User: The target is a hemerythrin-like domain-containing protein from Pleosporales.

Target sequence: MMPVATRNADGSWPLMETPSAKKDVSTHPAHHIANEMSFAHNAMIRGLNALYLQSPHIPPSTHLASDFLFFAASWSAWVLHHHILEETQMFPGFESVPGVPEGFLQGNVEQHHAFSAGLEEFNEWVRTTGRDAYDGIELRRLIDKFADPLYEHLNAEIPTLWALDCVSATHSAQLLQVYKDCEKEAAKQDPFVVPPMVMGLCDATFQGGNDWPRMPFGAAWVIYWVLGWRHRGAWRFLPSDGYRRPRALAFLGKK

Starting binder: MSDDDLMDLFRAVIRMLSREIDKARKNYPPGDAAARKLIRQLKEFKEFLEFVLPNIEDYVRKQRQ

Folding the sequences together gives this model.
């Protein structure tokens, strides 16, 4: 079990080192899966940091506050859906592959319980709070109820997924199929929210670079300019542009 | 742009991509590596749109209930 990392001086959470930064991830499907998941988890951490760092600087009773609440609701719903999909489909699917010990992923399910109630409370609050009642200090307080156990879980899962390399070459393709089926299910989320948000949460330049999520030629343009247009005000808070290139957060208390 | 206009746009682009793929397969010799790459790119983009369009349709339908 990895120790809980100390927060940065500004209260934000450090990004995790990705397997591909130091290792060959192409030898076993479990290594590829762990690596892909690390990119998704870093995107979640970047969203957490964007919410935490900017929330005190968003004035109540503004369209900006409405858009920030929408970003917060979108992020938290995405993170909740991710972990529900893990519990209902991905982890049972992995445990059904020959060679995976019974209960191999039970520790990760237990970690979900440590943060899920707090994350659900946060999601409910941001969904039901109007811009006139927006309070960035209260938003941070609610984040503090779930974020450390969430962060610990996001880090701890990666080595566990890597260790699915206990599955022999005869059956290892079944791991990849489970993962691919879950990616397909995750992609059925709100097309006007999840694709544009996730692209703006990614950092394609982190450490050794990455192309997660993998997109066909032209897809990023459609996601950013077409699908992202509907809620474009909410995407102002994202730590990357629509092409996964990092940028400074826009609302850090500038004069 | 209305949601109906957006869905119609996706349908029109999918039809256009189908036509361009067919033209490319007809007009280039077998084994042309550049043509095969272009066809693959067009097919992948078309498949992306074909995946997204039902999700848009489902979302719009739920909002109208």
């Amino acid at each position: 079990m990895m120790p809980v990392a100390t927060r940065n001086a500004d209260g934000s959470w450090p990004l995790m080192e990705t397997p591909s930064a130091k290792k060959d991830v192409s030898t076993h499907p479990a290594h590829h899966i762990a690596n892909e998941m690390s990119f998704a988890h870093n995107a979640m951490i970047r969203g957490l940091n964007a919410l935490y760092l900017q929330s005190p600087h968003i004035p109540p009773s503004t369209h900006l506050a409405s858009d920030f609440l929408f970003f917060a609701a979108s992020w938290s719903a995405w993170v909740l859906h991710h972990h529900i999909l893990e519990e209902t489909q991905m982890f049972p699917g992995f445990e059904s592959v020959p060679g995976v010990p019974e209960g191999f992923l039970q520790g990760n399910v237990e970690q979900h319980h440590a943060f899920s109630a707090g994350l659900e409370e946060f999601n409910e609050w941001v969904r039901t709070t109007g811009r006139d009642a927006y309070d960035g200090i209260e938003l941070r307080r609610l984040i503090d109820k779930f974020a450390d156990p969430l962060y610990e879980h996001l880090n701890a899962e990666i080595p566990t997924l890597w260790a699915l390399d206990c599955v022999s070459a005869t059956h290892s393709a079944q791991l990849l199929q489970v993962y691919k089926d879950c990616e397909k299910e995750a992609a059925k989320q709100d097309p006007f929210v999840v694709p544009p948000m996730v692209m703006g949460l990614c950092d394609a330049t982190f450490q050794g670079g990455n192309d997660w999520p993998r997109m066909p030629f032209g897809a990023a343009w459609v996601i950013y300019w077409v699908l992202g247009w509907r809620h474009r005000g909410a995407w102002r808070f994202l730590p990357s542009d629509g092409y996964r290139r990092p940028r400074a957060l826009a609302f850090l208390g500038k004069k | 742009m209305s949601d109906d206009d957006l869905m119609d746009l996706f349908r029109a682009v999918i039809r256009m991509l189908s036509r361009e793929i067919d033209k490319a397969r007809k007009n280039y010799p077998p084994g042309d590596a550049a043509a095969r790459k272009l066809i693959r790119q067009l097919k992948e983009f078309k498949e992306f749109l074909e995946f997204v369009l039902p999700n848009i349709e489902d979302y719009v339908r739920k909002q109208r209930q």

All structures and outcomes here are computed predictions, with no experimental confirmation.

With F45Y in the binder, is predicted binding tightened or loosened?

Model: Greatly loosened, by the look of the prediction. Phe45 rests against the target's Gly218 and Val222, whereas the mutant has no reliable bound pose. The added hydroxyl may be hard to bury on this nonpolar surface.

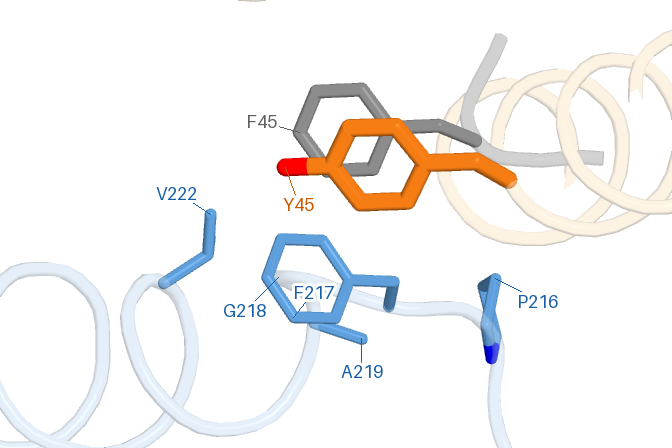
F45Y near target Gly218, Ala219 and Val222, with the old side chain gray, the new one orange and target residues blue. Here and below, any dashes link polar atoms that lie close in one sampled model; the text counts only contacts that most of the models share.

User: Is F51P bad news for binding?

Model: Yes, it is predicted to be very bad news. Phe51 touches the target's Ala187, and with proline the binder cannot be placed confidently. Proline lacks a backbone NH and probably disturbs the binder's second helix.

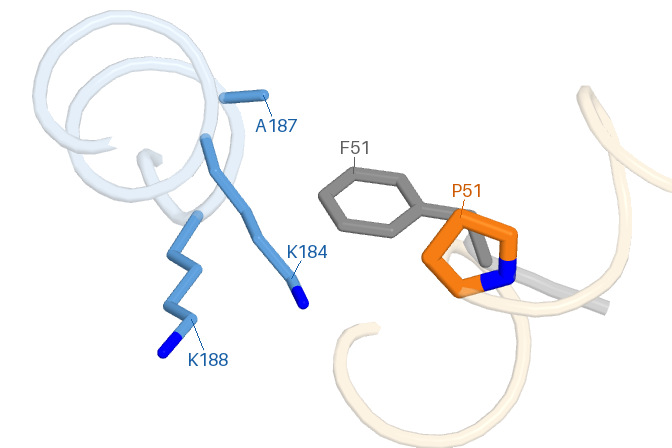
F51P laid onto the earlier pose, beside target Lys184, Ala187 and Lys188.

User: Is the I56V mutant worth synthesizing for tighter binding?

Model: Probably not; predicted binding looks about the same. The smaller valine keeps isoleucine's contacts with target Pro191 and Phe192, while binder Phe10 picks up target Val222. The starting design remains the baseline.

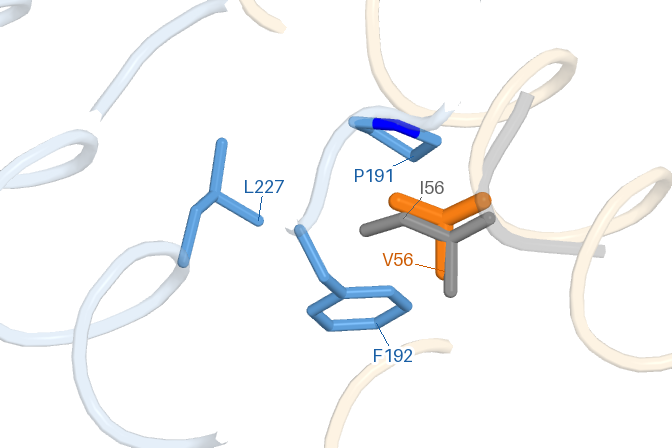
I56V with target Pro191, Phe192 and Leu227.

User: Is the effect of F48W on affinity positive, negative or null?

Model: Positive, as modelled. Phe48 lies against target Ala219, Val222 and Ile223. Tryptophan keeps these and also reaches Met215 and Pro216, so its larger ring plausibly buries more of this hydrophobic patch. F48W joins the baseline.

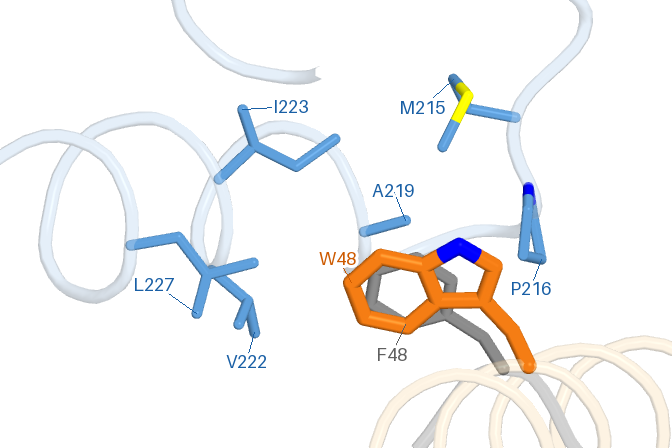
F48W with target Met215, Pro216, Ala219, Val222 and Ile223.

User: Do Y59K and Q63E together weaken or strengthen binding?

Model: They strengthen predicted binding. Tyr59 touches target Asp190 and Pro191, whereas Lys59 lies along Asp190 and Phe192 and forms a salt bridge with Asp190. Gln63 has no steady partner, but Glu63 pairs with target Arg230. Matching charges probably helps, though neither mutation can be credited separately. Both carry forward.

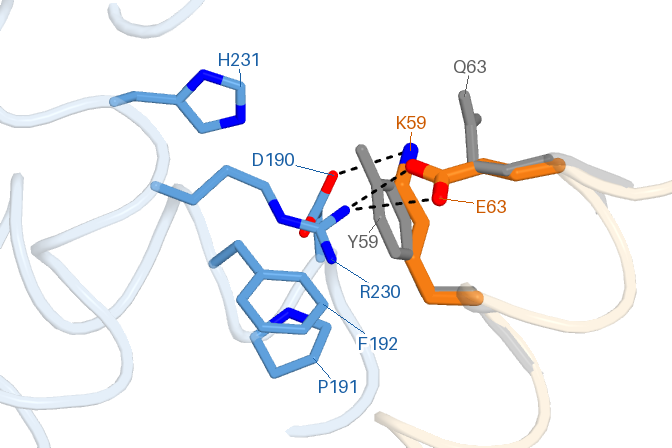
Y59K and Q63E with target Asp190, Pro191, Phe192 and Arg230.

User: Rate L6F plus Q41M as a modification to binding.

Model: Most likely very harmful, according to the prediction. Phe6 keeps leucine's contact with target Phe192 and adds Val226, while Met41 touches target Phe217 as glutamine does. These contacts don't explain the loss, and either mutation could be responsible.

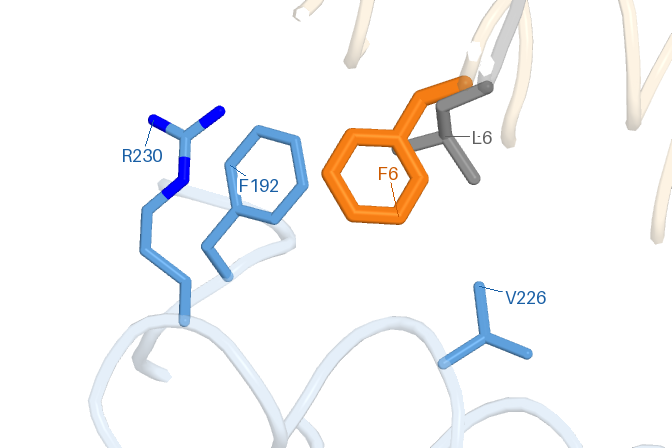
L6F with target Phe192, Val226 and Arg230.

User: With W48V, is binding tightened or loosened?

Model: Sharply loosened, going by the prediction. Trp48 spans the target patch from Met215 to Ile223, and with valine no convincing complex emerges. Valine is hydrophobic too, but probably too short to cover that surface, and it suits helices less well.

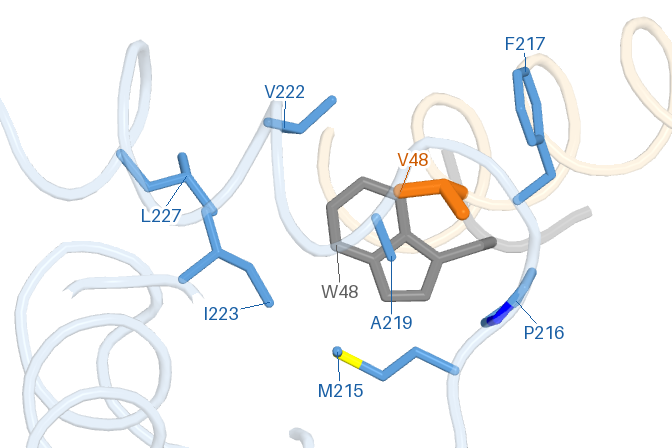
W48V with target Met215, Pro216, Ala219, Val222 and Ile223.

User: Is F51P with K59R bad news for binding?

Model: Yes, computed binding is far worse. Phe51 contacts target Lys184 and Ala187, while Pro51 holds no lasting contact. Arg59 keeps the salt bridge to target Asp190 but leaves Phe192 and sits near the like-charged Arg230. Binder Ile56 also loses target Pro191. Proline's earlier failure alone suggests it contributes, leaving arginine's share unknown.

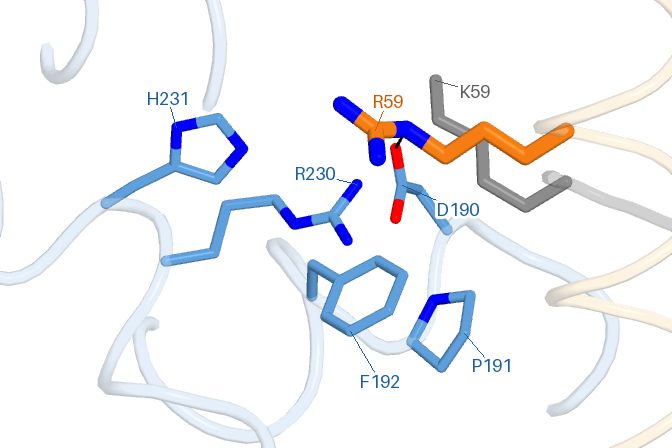
K59R with target Asp190, Phe192 and Arg230.

User: Is N55L worth synthesizing if I want tighter binding?

Model: Yes, likely worth it, as predicted binding improves. Asn55 hydrogen-bonds to the backbone of target Ala187 and touches Pro191. Leucine gives up that bond and settles against Lys188 and Pro191. Packing on the proline ring and lysine's hydrocarbon stem may be worth more than a hydrogen bond that competes with water. N55L enters the baseline.

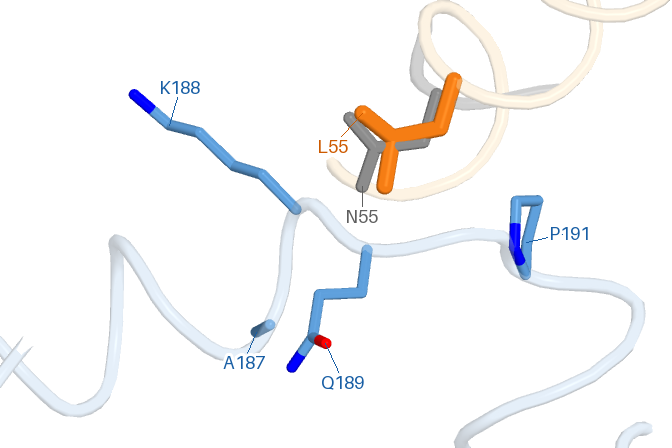
N55L with target Ala187, Lys188 and Pro191.

User: Is the effect of F51Y on affinity positive, negative or null?

Model: Negative, in the prediction. In this baseline Phe51 meets target Lys184, Ala187 and Lys188, but tyrosine retains only Ala187. Accommodating the hydroxyl may shift the ring away from the lysines.

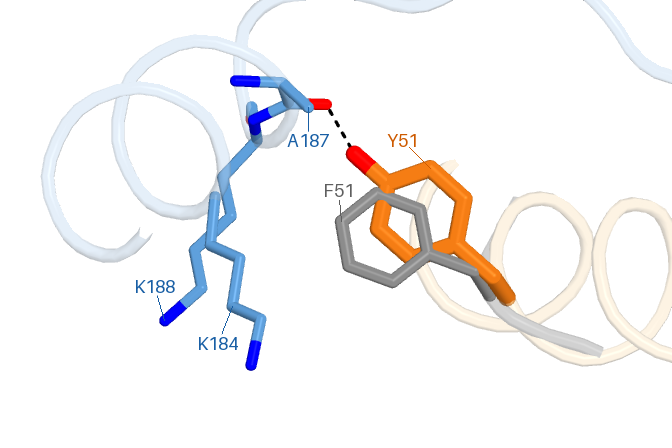
F51Y with target Lys184, Ala187 and Lys188.

User: Do F45T and W48E weaken or strengthen binding?

Model: They are expected to weaken it greatly. Phe45 covers target Gly218, Ala219 and Val222, next to the patch under binder Trp48, and the mutant finds no dependable pose. A small polar residue and a charged one presumably make poor substitutes for rings on this hydrophobic surface.

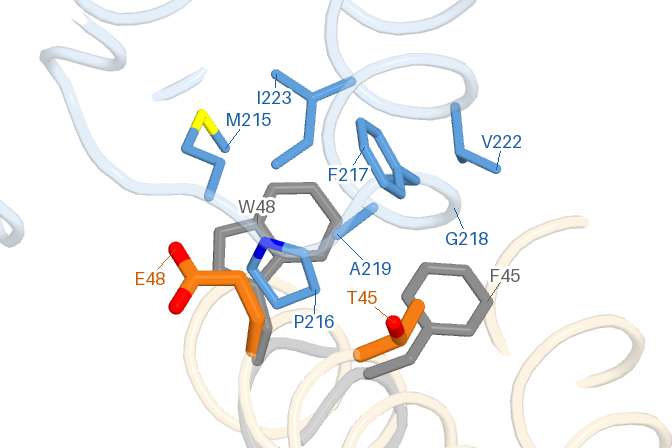
F45T and W48E with target Met215, Gly218, Ala219, Val222 and Ile223.

User: Rate F51D plus V52S for binding.

Model: Harmful, most likely, on the computed result. Asp51 loses the ring's contacts with target Lys184, Ala187 and Lys188, and forms no steady salt bridge with either lysine. Val52 only grazes target Pro191 and Leu227, and Ser52 has no stable contact. Binder Ile56 gains target Leu227, apparently too little to offset the lost packing.

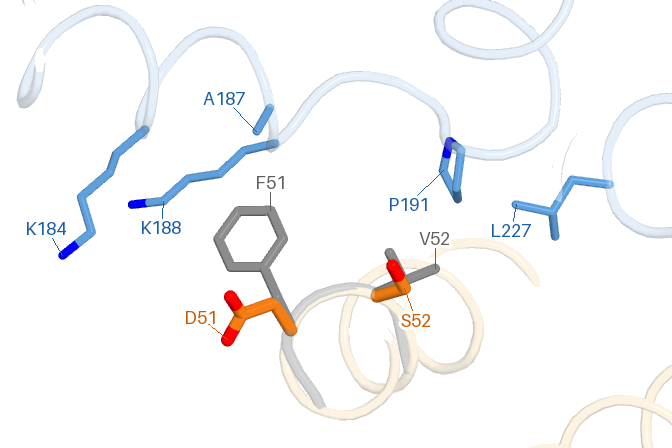
F51D and V52S with target Lys184, Ala187, Lys188, Pro191 and Leu227.

User: With F45M and W48M, is binding tightened or loosened?

Model: Much loosened, by the look of the model. Both original rings press on target Ala219 and Val222, and with methionines the binder's placement becomes uncertain. Hydrophobicity alone seems insufficient, and at least one of these positions may need a broad, rigid ring.

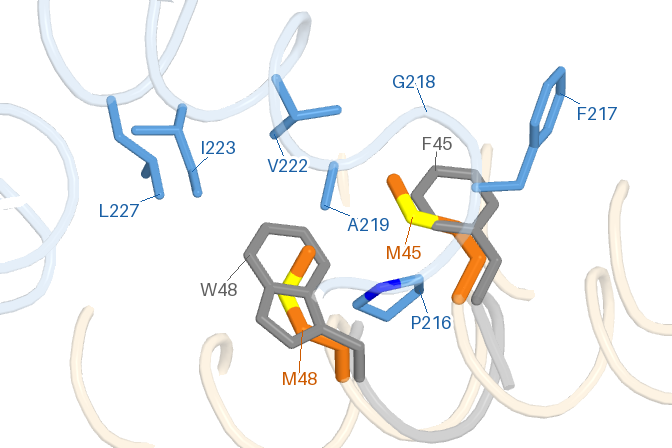
F45M and W48M with target Gly218, Ala219, Val222 and Ile223.

User: Is E44D bad news for binding?

Model: No, it is predicted to be neither good nor bad. Both side chains touch target Pro216 and carry the same charge, so the extra length seems unimportant. The baseline keeps Glu44.

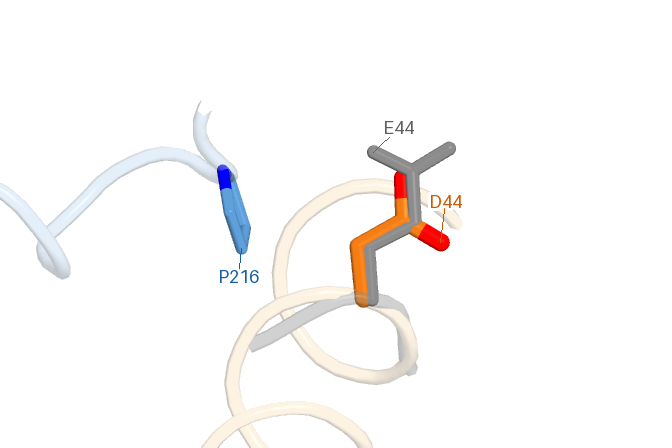
E44D with target Pro216.

User: Is F10R worth synthesizing for tighter binding?

Model: No, it is predicted to bind far worse. Phe10, on the binder's first helix, touches target Val222, while arginine finds no steady partner. Binder Asp3 loses its salt bridge to target Arg230, and binder Leu6 leaves target Phe192, although binder Gln41 and Ile56 gain target Phe217 and Leu227, respectively. A charge in this nonpolar spot may displace the first helix.

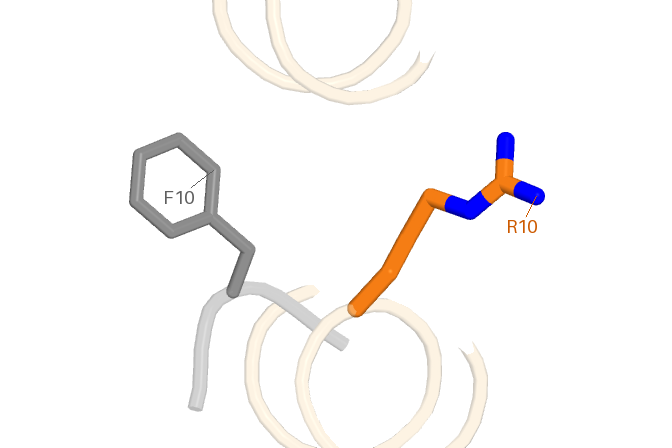
F10R, with the old binder laid onto the new pose.

User: Which design is best overall, and what does this target want from a binder?

Model: The best carries F48W, N55L, Y59K and Q63E. It is predicted to bind far better than the starting design, with a confidently modelled interface.

Its sequence: MSDDDLMDLFRAVIRMLSREIDKARKNYPPGDAAARKLIRQLKEFKEWLEFVLPLIEDKVRKERQ

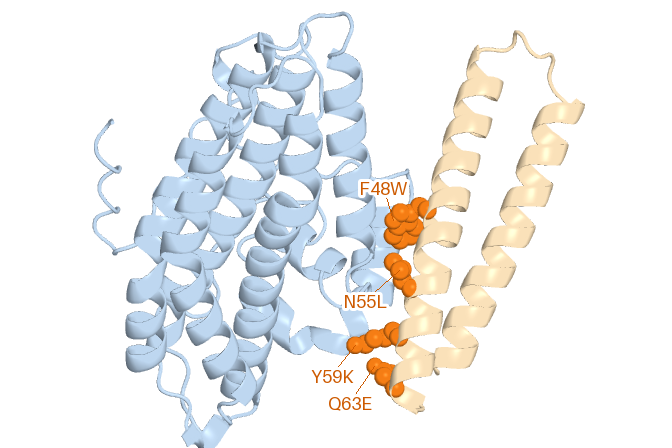
The whole final complex, with the target pale blue, the binder pale orange and side chains that differ from the start as orange spheres.

The predictions favor aromatic rings on the target's hydrophobic stretch from Met215 to Ile223: phenylalanine at binder position 45 and tryptophan at 48, supported by Phe10. Farther along the second helix, they favor nonpolar side chains, with Phe51 against target Lys184, Ala187 and Lys188, and Leu55 against target Lys188 and Pro191. Binder position 56 accepts isoleucine or valine, and position 44 either acidic residue.

At the edge of the interface, they favor complementary charges, with binder Lys59 facing target Asp190 and binder Glu63 joining Asp3 at target Arg230, though Lys59 and Glu63 are supported only as a pair.

They disfavor proline at binder position 51, a ring hydroxyl at 45 or 51, a small side chain at 48 and arginine at 10. Also disfavored, as combinations, are nonaromatic residues at 45 and 48, polar residues at 51 and 52, and L6F with Q41M.